# Shaping a helical minibinder against a YraN family protein

The target is a YraN family protein from Anthocerotibacteraceae, or possibly one domain of it. The surface considered here comprises a helix, the loop and strand that follow it, and the nearby C-terminal tail. It mixes nonpolar patches with charged side chains and backbone groups available for hydrogen bonding.

The target sequence is: MTKLPAEQGQSAEVWLAEQLTQQGWQVLARRWHCRWGELDLVLLGEELVVFVEVKARRQVGIDGQGLLAITPAKQRKLIRTAGLFLASREELEQCACRFDVALVGIQEAGFYLHTYISGAFEVAY

The 65-residue binder starts as: MREELAEEAVRLAEKRPGDITEEELEEFARRMREYLEENPDDILFYFIFRRAMRYLRRRRRRRRR

Modelled complex:
């Protein structure tokens, strides 16, 4: 009921997960860890597992699109981590996977989804 | 071993869809997971095999035996 300032440190990942759940996505994991890295958010759709990298920013300027880039080194880490996640879940063997990026803005009134990029990068073979 | 898994993937891909059994696919998937546990740095190879598994399962489901 009470509206708190965005400065309360509420997680952008948790907020985004709640928004996506309301839209019908199933959240398989949040902040999943292994020795190779972390996955911010993991979603399940119809035979599709989506790994979402969540970026949260107080100011999203005119050219905020640069904030969505994921370096090749980060991509490799995410791919390794996703591979272990998928290997640990036999029920997901038939699912395709996709890597997305979400830019979540932070305002006094709370979080909002600024930009969502589906398929921000792919596994290079 | 990595070569053995690659050879098995090819063997399965060359079979007719109706000749591929669920047991063969489950065993291949098990070996893939085991390989990754023993070779954690070879994750790209795992994704390659994962795509092969998806292809083989789709072919099986589309075709009756």
């Amino acid at each position: 009921m009470t509206k708190l300032p965005a400065e309360q440190g509420q997680s952008a990942e948790v907020w985004l997960a709640e928004q996506l759940t309301q839209q019908g996505w199933q959240v398989l994991a949040r902040r999943w860890h292994c020795r190779w890295g972390e996955l911010d958010l993991v979603l399940l759709g119809e035979e599709l597992v989506v790994f979402v990298e969540v970026k949260a920013r107080r100011q999203v300027g005119i050219d905020g699109q640069g904030l969505l880039a994921i370096t090749p080194a980060k991509q490799r880490k995410l791919i390794r981590t996703a591979g272990l996640f998928l290997a640990s879940r036999e029920e997901l063997e038939q699912c395709a996977c996709r890597f997305d990026v979400a830019l979540v803005g932070i305002q006094e009134a709370g979080f909002y989804l600024h930009t969502y990029i589906s398929g921000a990068f792919e596994v290079a073979y | 071993m990595r070569e053995e898994l690659a050879e098995e993937a090819v063997r399965l891909a060359e079979k007719r869809p109706g000749d591929i059994t669920e047991e063969e696919l489950e065993e291949f998937a098990r070996r893939m997971r085991e390989y990754l546990e023993e070779n954690p740095d070879d994750i790209l190879f795992y994704f390659i095999f994962r795509r092969a598994m998806r292809y083989l399962r789709r072919r099986r489901r589309r075709r009756r035996r």

All structures and effects described here come from computation and interface scoring, with no experimental measurement. Each trial mutates the binder and compares the variant with the parent sequence, meaning the best design so far. At the outset, the binder has no reliably predicted position on the target.

## Trial 1: R50Q and R54Y

Two arginines in helix 3 of the binder, Arg50 and Arg54, become glutamine and tyrosine, removing positive charge from one face. Neither has assignable contacts while the parent's placement is uncertain.

The pair is predicted to impair binding and is discarded. The variant also fails to settle on the target, so no structural explanation is available, and neither mutation can be blamed individually.

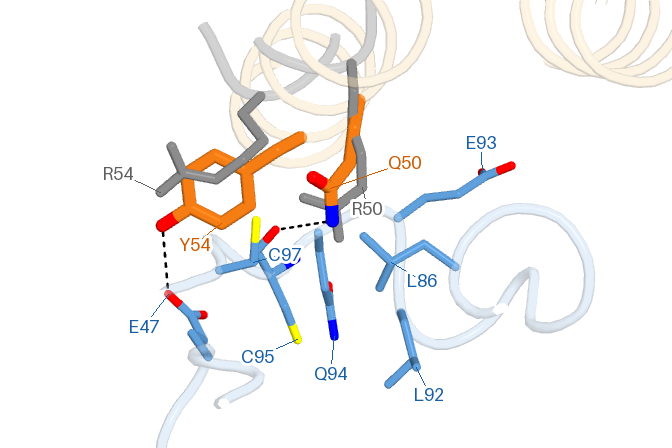
R50Q and R54Y near target Glu47, Leu86, Leu92 to Cys95 and Cys97, with old side chains in gray, new ones in orange and target residues in blue. Each close-up shows one of several predicted models, with close polar atoms joined by dashes; the discussion ignores those that don't recur across predictions.

## Trial 2: L44P

Leu44, near the beginning of binder helix 3, becomes proline. The leucine's partners are likewise unknown.

This variant is inferior by the score, and its placement remains uncertain. Proline restricts the backbone and lacks an amide hydrogen, but without a dependable complex neither property can be tied to the result. The starting sequence remains the parent.

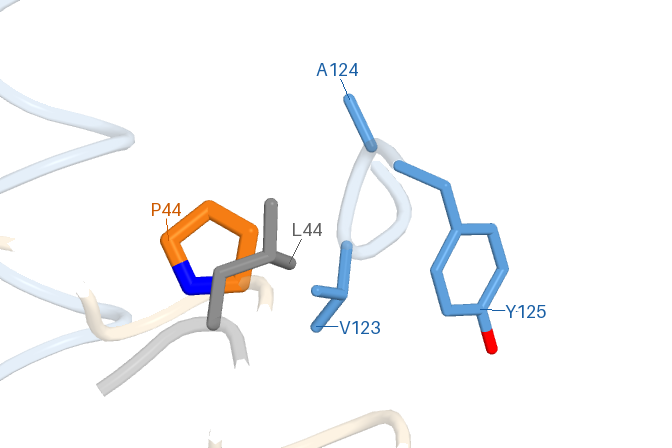
L44P beside target Val123, Ala124 and Tyr125.

## Trial 3: M53Y

Farther along binder helix 3, the flexible Met53, also without known partners, is replaced by tyrosine.

The mutation is predicted to improve binding and is carried forward. The binder now takes up a well-defined position, with Tyr53 lying against target Glu93. A broad, rigid ring may cover the glutamate's methylene groups better than methionine does, while its hydroxyl suits the polar surroundings.

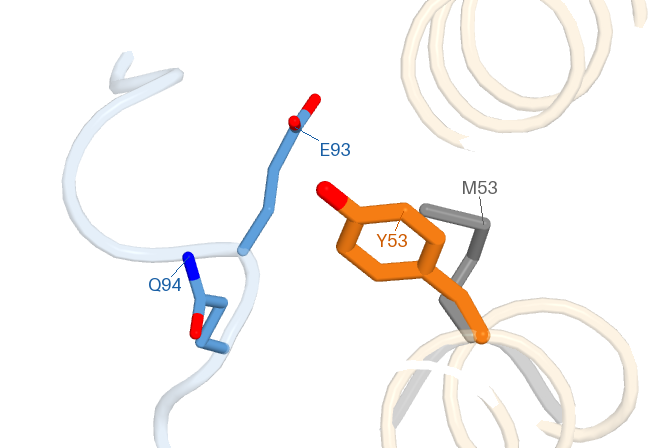
M53Y with target Glu93 and Gln94.

## Trial 4: R33H and R50M

Arg33, in binder helix 2, becomes histidine, and Arg50 becomes methionine. In the parent, Arg33 forms salt bridges with target Glu90 and Glu93. Arg50 rests on target Leu86 and hydrogen-bonds to the backbone of Leu92 and Cys95.

The variant is far inferior by the score and is rejected. It no longer has a dependable position on the target. Histidine is short and usually neutral, and methionine's side chain cannot donate hydrogen bonds, so the loop probably loses its polar anchors. This trial cannot apportion the loss between them.

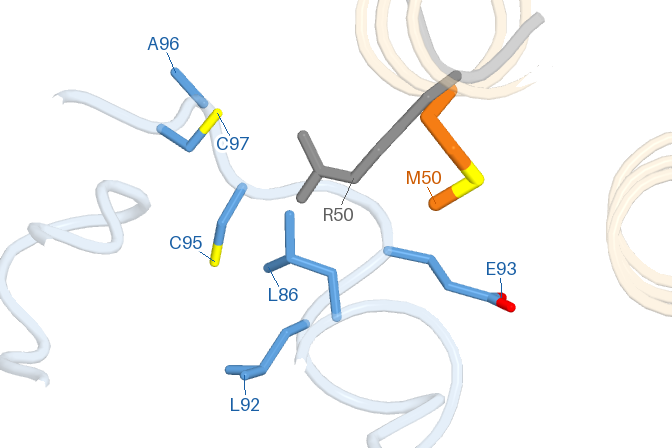
R50M, with the variant laid onto the earlier design's pose, near target Leu86, Leu92, Glu93 and Cys95 to Cys97.

## Trial 5: L36I and I48G

Leu36 in binder helix 2, which contacts target Leu84, changes to its isomer isoleucine. Ile48 in helix 3, which lies against target Tyr125, changes to glycine.

Together the mutations are predicted to improve binding, and both enter the parent sequence. Yet Ile36 only grazes target Ala87, and Gly48 hardly reaches Tyr125. The contacts do not explain the gain. Reduced crowding is one possibility, but neither mutation can be credited alone.

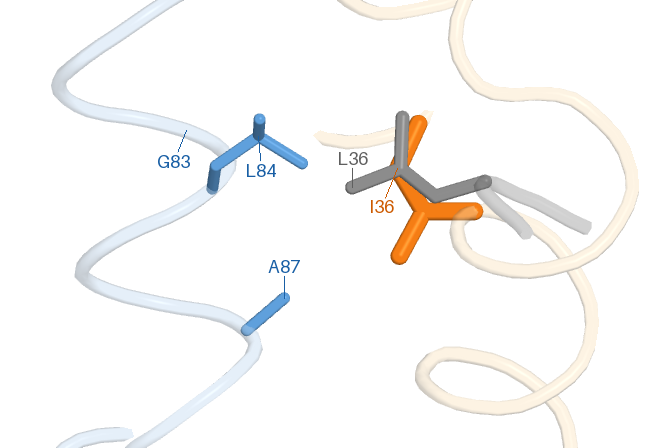
L36I with target Gly83, Leu84 and Ala87.

## Trial 6: E37R

Glu37, in binder helix 2, has no persistent contact with the target. Replacing it with arginine reverses its charge.

The variant is superior by the score and becomes the parent. Arg37 has no lasting partner either, although binder Phe47 gains contact with target Ala82. The benefit is probably indirect, perhaps a small shift in seating or a more favorable charge near the target's acidic loop.

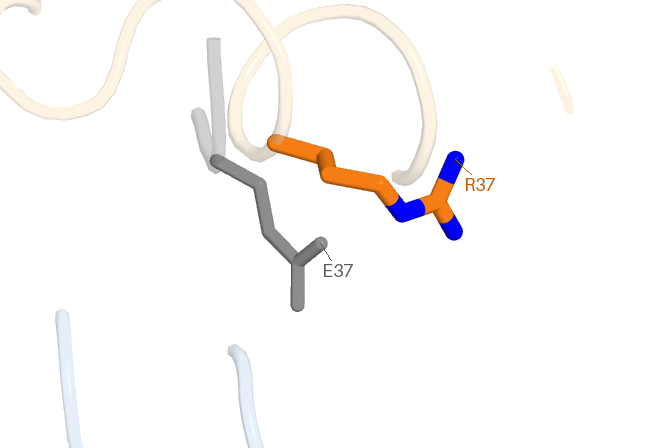
E37R, with no target residue close enough to be drawn.

## Trial 7: L44T and F47M

Binder Leu44 becomes threonine, and Phe47, one helical turn away, becomes methionine. Leu44 only brushes target Ile79 and the tail. Phe47 is well embedded among target Ile79, Ala82, Gly83, Leu86, Cys97, Val123 and Tyr125.

These substitutions are predicted to impair binding, so neither is kept. Met47 retains only Leu86 and Val123, Thr44 skims the tail, and binder Asp41 loses its salt bridge to target Arg80. A narrow methionine probably fills the nonpolar site less well than a ring, though the threonine may share responsibility.

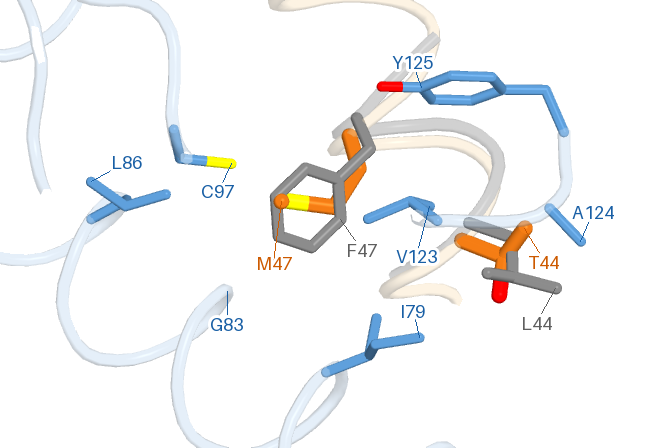
F47M and L44T among target Ile79, Gly83, Leu86, Cys97 and Val123 to Tyr125.

## Trial 8: Y46W

Tyr46 in binder helix 3 rests on Ala87 of the target helix. Tryptophan puts a larger aromatic group in its place.

By the score the variant is inferior, and tyrosine stays. Trp46 reaches target Gly83 and Leu86 as well as Ala87, but binder Phe47 loses target Ala82, and binder Tyr53 loses target Gln94. The bulkier ring may prop helix 3 away from the surface, gaining local contact at the expense of its neighbors.

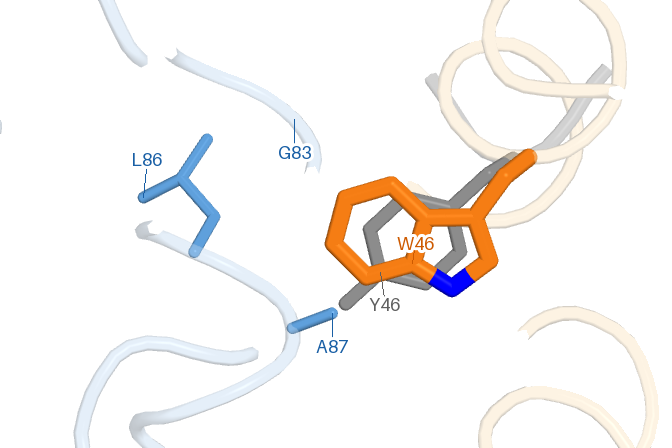
Y46W against target Gly83, Leu86 and Ala87.

## Trial 9: I43A

Ile43, at the start of binder helix 3, contacts target Ile79, Arg80 and Gly83. Alanine trims it to a methyl group.

Trimming is predicted to improve binding, and the mutation is retained. Ala43 still touches Ile79 and Arg80, while binder helix 2 gains contacts: Arg33 meets target Ala87, Ile36 meets target Gly83, and Arg37 hydrogen-bonds to the backbone of Ala87. Binder Tyr46 and Tyr53 give up target Ala87 and Gln94, respectively. The smaller side chain appears to let helix 2 settle closer to the target helix.

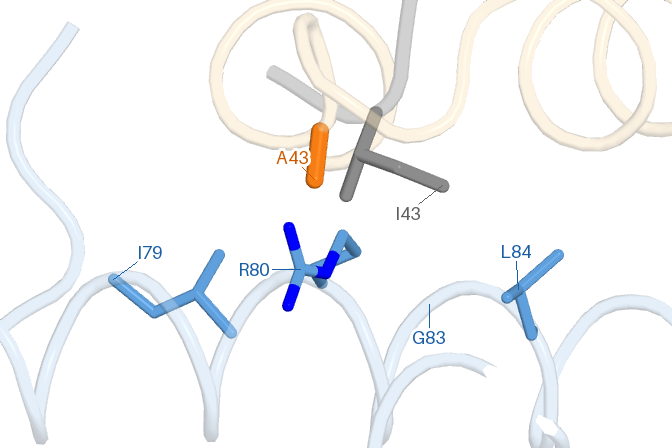
I43A with target Ile79, Arg80, Gly83 and Leu84.

## Trial 10: P40D

Pro40 lies in the loop joining binder helices 2 and 3, against target Trp36 and Arg80. It is changed to aspartate.

The score falls steeply, and the parent is unchanged. Asp40 nevertheless forms a salt bridge with target Arg35, hydrogen-bonds to Trp36, and contacts Leu84. Elsewhere, binder Tyr46 regains target Ala87, but Ile36 loses target Gly83 and Leu44 loses target Ile79. Proline probably holds the loop in a shape that seats both helices, and the new polar bonds may not repay the cost of loosening it and stripping water from a carboxylate.

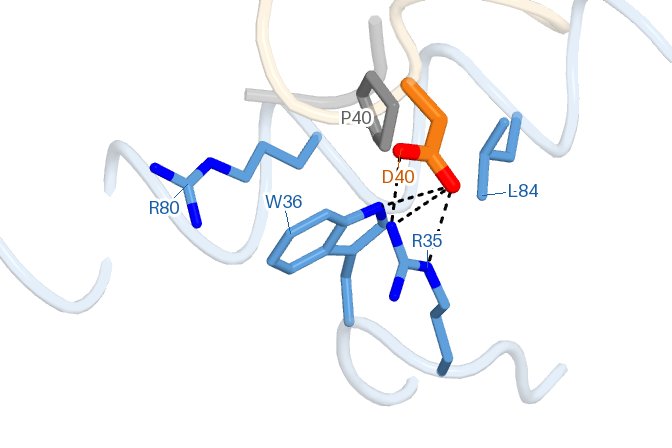
P40D near target Arg35, Trp36, Arg80 and Leu84.

## Trial 11: A29L

Ala29, in binder helix 2, makes only marginal contact with target Glu93. Leucine extends this side chain.

The mutation is predicted to impair binding severely and is dropped. Leu29 now presses against Glu93, and the contacts alone do not account for so large a penalty. One possibility is that a nonpolar group crowds the glutamate where it pairs with binder Arg33.

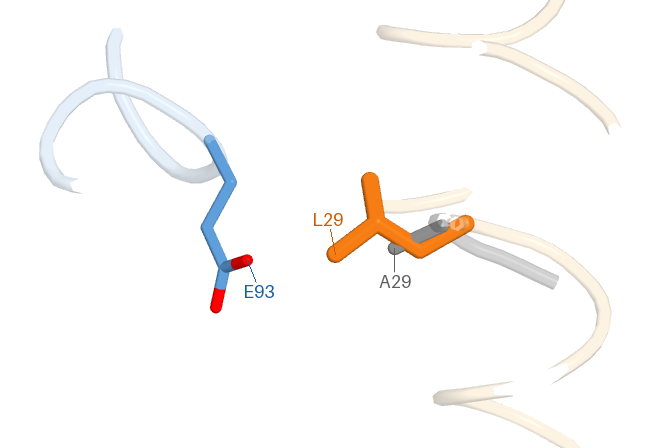
A29L beside target Glu93.

## Trial 12: R33F and R50K

Binder Arg33 becomes phenylalanine, and Arg50 becomes lysine. In the parent, Arg33 lies on target Ala87 and pairs with Glu90 and Glu93. Arg50 contacts target Leu86 and Glu93 while bonding to the backbone of Leu92 and Cys95.

This combination is far inferior by the score and is not adopted. The binder's placement again becomes uncertain. Phenylalanine cannot form salt bridges, and lysine keeps the charge but lacks arginine's broad, flat array of hydrogen-bond donors. Either change could contribute, so lysine's suitability alone remains unknown.

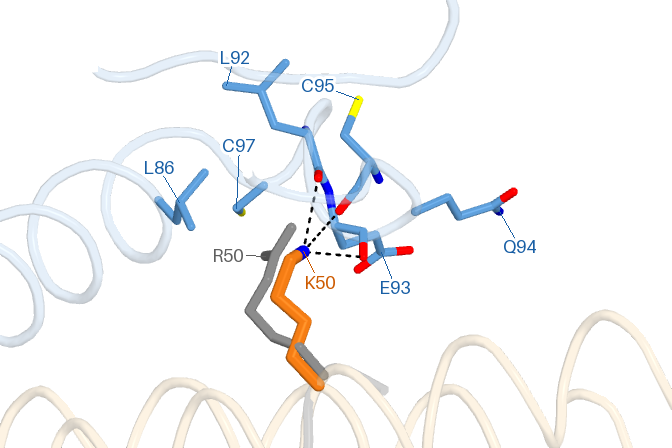
R50K near target Leu86, Leu92 to Cys95 and Cys97.

## Trial 13: R50Y and Y53T

Tyrosine replaces binder Arg50, which bonds to the target loop's backbone. Threonine replaces binder Tyr53, which covers target Glu93.

Binding is predicted to be greatly impaired, and the parent stands. No reliable complex emerges, even though Arg33 is intact. A rigid ring at position 50 probably cannot reproduce arginine's bonds, and threonine may be too short to cover Glu93. The two effects cannot be separated.

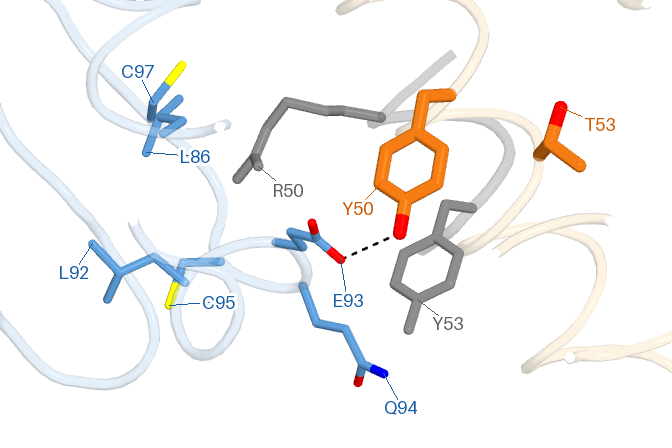
R50Y and Y53T with target Leu86, Leu92 to Cys95 and Cys97.

## Trial 14: R50Q

Binder Arg50 alone becomes glutamine, a shorter, neutral hydrogen-bond donor. The arginine contacts target Leu86 and Glu93 and bonds to the backbone of Leu92 and Cys95.

The variant is inferior by the score, so arginine is retained. The complex holds together, with Gln50 bonding to the backbone of Glu93 and Cys95 but losing the packing contacts. Binder Tyr46 picks up target Leu86, and binder Tyr53 and Arg54 engage target Gln94, without making up the difference. Backbone bonding seems to supply only part of arginine's value, with length and charge plausibly providing the rest.

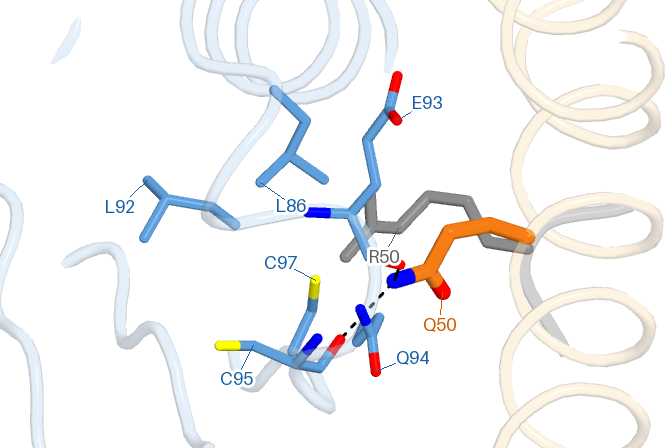
R50Q with target Leu86, Leu92 to Cys95 and Cys97.

## Trial 15: R33Q

The same substitution is made alone at binder Arg33, which rests on target Ala87 and forms salt bridges with Glu90 and Glu93.

Here glutamine is predicted to impair binding sharply, and it is rejected. Gln33 makes only glancing contact with target Leu86, Ala87 and Glu93, and the salt bridges are gone. This isolates position 33 and suggests that it needs a long, positive side chain, consistent with the histidine and phenylalanine variants.

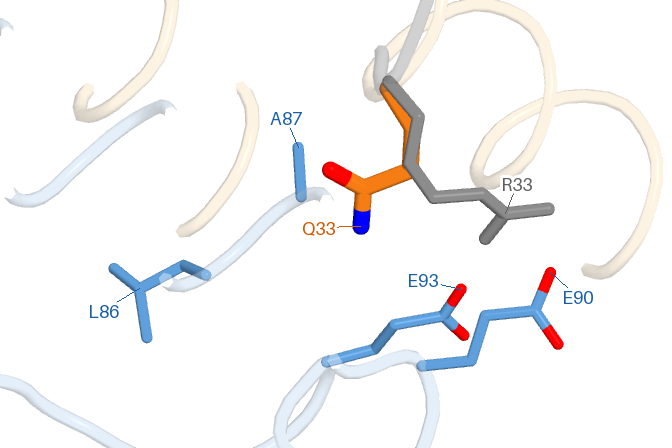
R33Q near target Leu86, Ala87, Glu90 and Glu93.

## Trial 16: L44P and G48D

In binder helix 3, Leu44 becomes proline and Gly48 becomes aspartate. The leucine contacts target Ile79, whereas the glycine scarcely touches target Tyr125.

The pair is superior by the score, and both mutations are carried forward. Pro44 lies against target Val123, Ala124 and Tyr125, and Asp48 contacts and hydrogen-bonds to Tyr125. Binder Phe45 also meets Tyr125, and binder Arg54 bonds to the backbone of target Gln94.

Proline is often tolerated in a helix's first turn, and its compact ring may accommodate the target's tail. L44P was unfavorable in trial 2, so its effect may depend on the surrounding sequence. This trial does not isolate its contribution from that of Asp48.

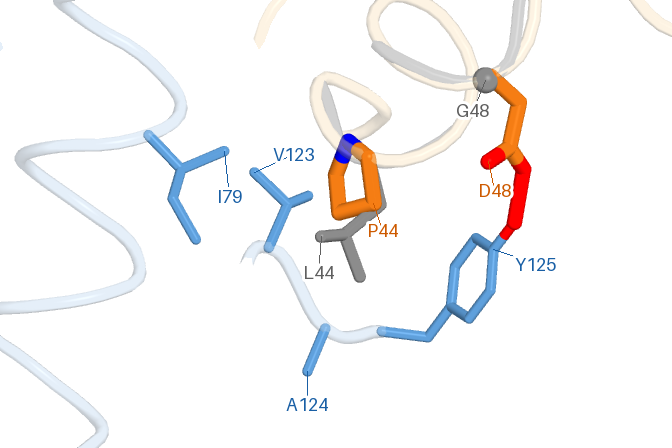
L44P and G48D with target Ile79 and Val123 to Tyr125.

## Trial 17: P44Y and D48W

Binder Pro44, which lies along the target's tail, becomes tyrosine. Binder Asp48, bonded to target Tyr125, becomes tryptophan.

The aromatic pair is predicted to impair binding and is set aside. Tyr44 keeps only target Ala124, and Trp48 contacts Tyr125 without the hydrogen bond, although binder Tyr46 gains target Leu86. Two large rings may fit the tail less closely than the compact residues they replace.

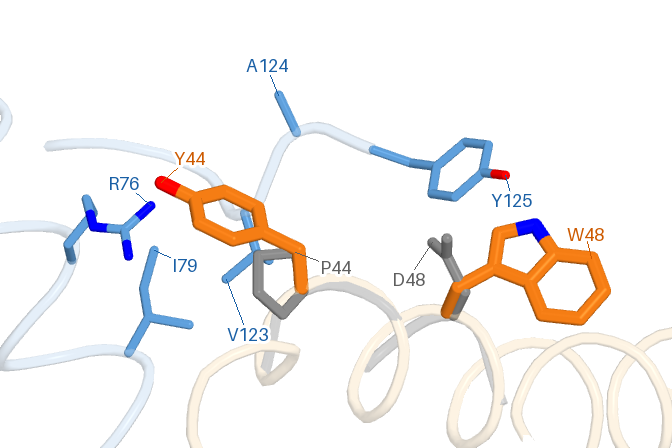
P44Y and D48W near target Arg76, Ile79 and Val123 to Tyr125.

## Trial 18: F45Q and D48G

Binder Phe45 becomes glutamine, and Asp48 returns to glycine. Both original residues contact target Tyr125, the aspartate also through a hydrogen bond.

The score is essentially unchanged, and the parent sequence is kept. Gln45 and Gly48 only brush Tyr125. Binder Pro44 exchanges target Ala124 for Ile79, and binder Arg54 loses its bond to target Gln94. The side-chain contacts at positions 45 and 48 therefore seem dispensable. This hints that Pro44 contributes more to the gain in trial 16, though compensating effects remain possible.

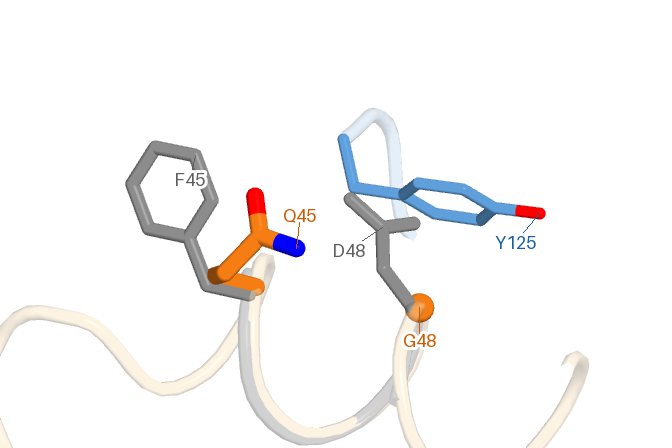
F45Q and D48G beside target Tyr125.

## The resulting design

The best design is the variant from trial 16: MREELAEEAVRLAEKRPGDITEEELEEFARRMREYIRENPDDAPFYFDFRRAYRYLRRRRRRRRR

Relative to the start, it carries L36I, E37R, I43A, L44P, I48D and M53Y. It is far superior by the score and has a confidently predicted interface, although actual binding is untested.

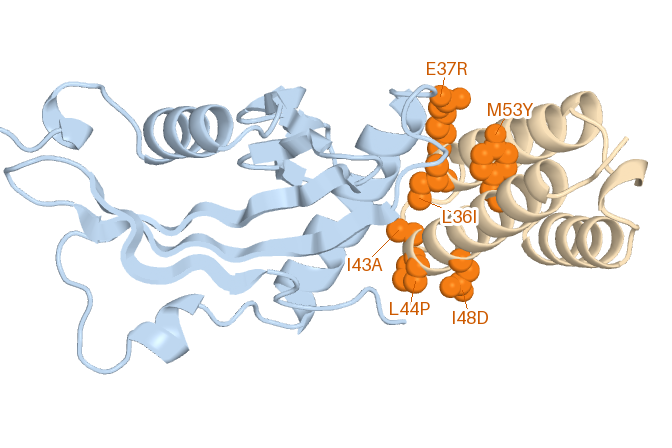
The whole final complex, with the target in pale blue, the binder in pale orange and side chains that differ from the start as orange spheres.

## What this target wants from a binder

At the target's acidic loop, the predictions favor arginine at binder position 33, pairing with target Glu90 and Glu93, and at position 50, bonding to the backbone of target Leu92 and Cys95. The single glutamine substitutions point to position 33 as the more sensitive. An aromatic Tyr53 covers target Glu93. Binder Arg54, Arg57 and Arg61 also engage target Gln94, but their individual value is untested.

Along the target helix, the favored design seats binder Phe47 in the nonpolar site around target Ile79, Leu86, Cys97 and Val123, though that ring is never varied alone. Binder Pro40 lies on target Trp36 and Arg80, beside the salt bridge from binder Asp41 to Arg80. Alanine is preferred to isoleucine at position 43, and arginine to glutamate at 37. At the tail, a compact Pro44 suits the final sequence, while positions 45 and 48 appear more permissive.

The predictions disfavor neutral replacements for Arg33 or Arg50, aspartate in place of Pro40, added bulk at positions 29 and 46, and paired large rings at 44 and 48. Extra contact at one residue is a poor guide on this surface, where the overall seating of the binder's helices appears to matter more.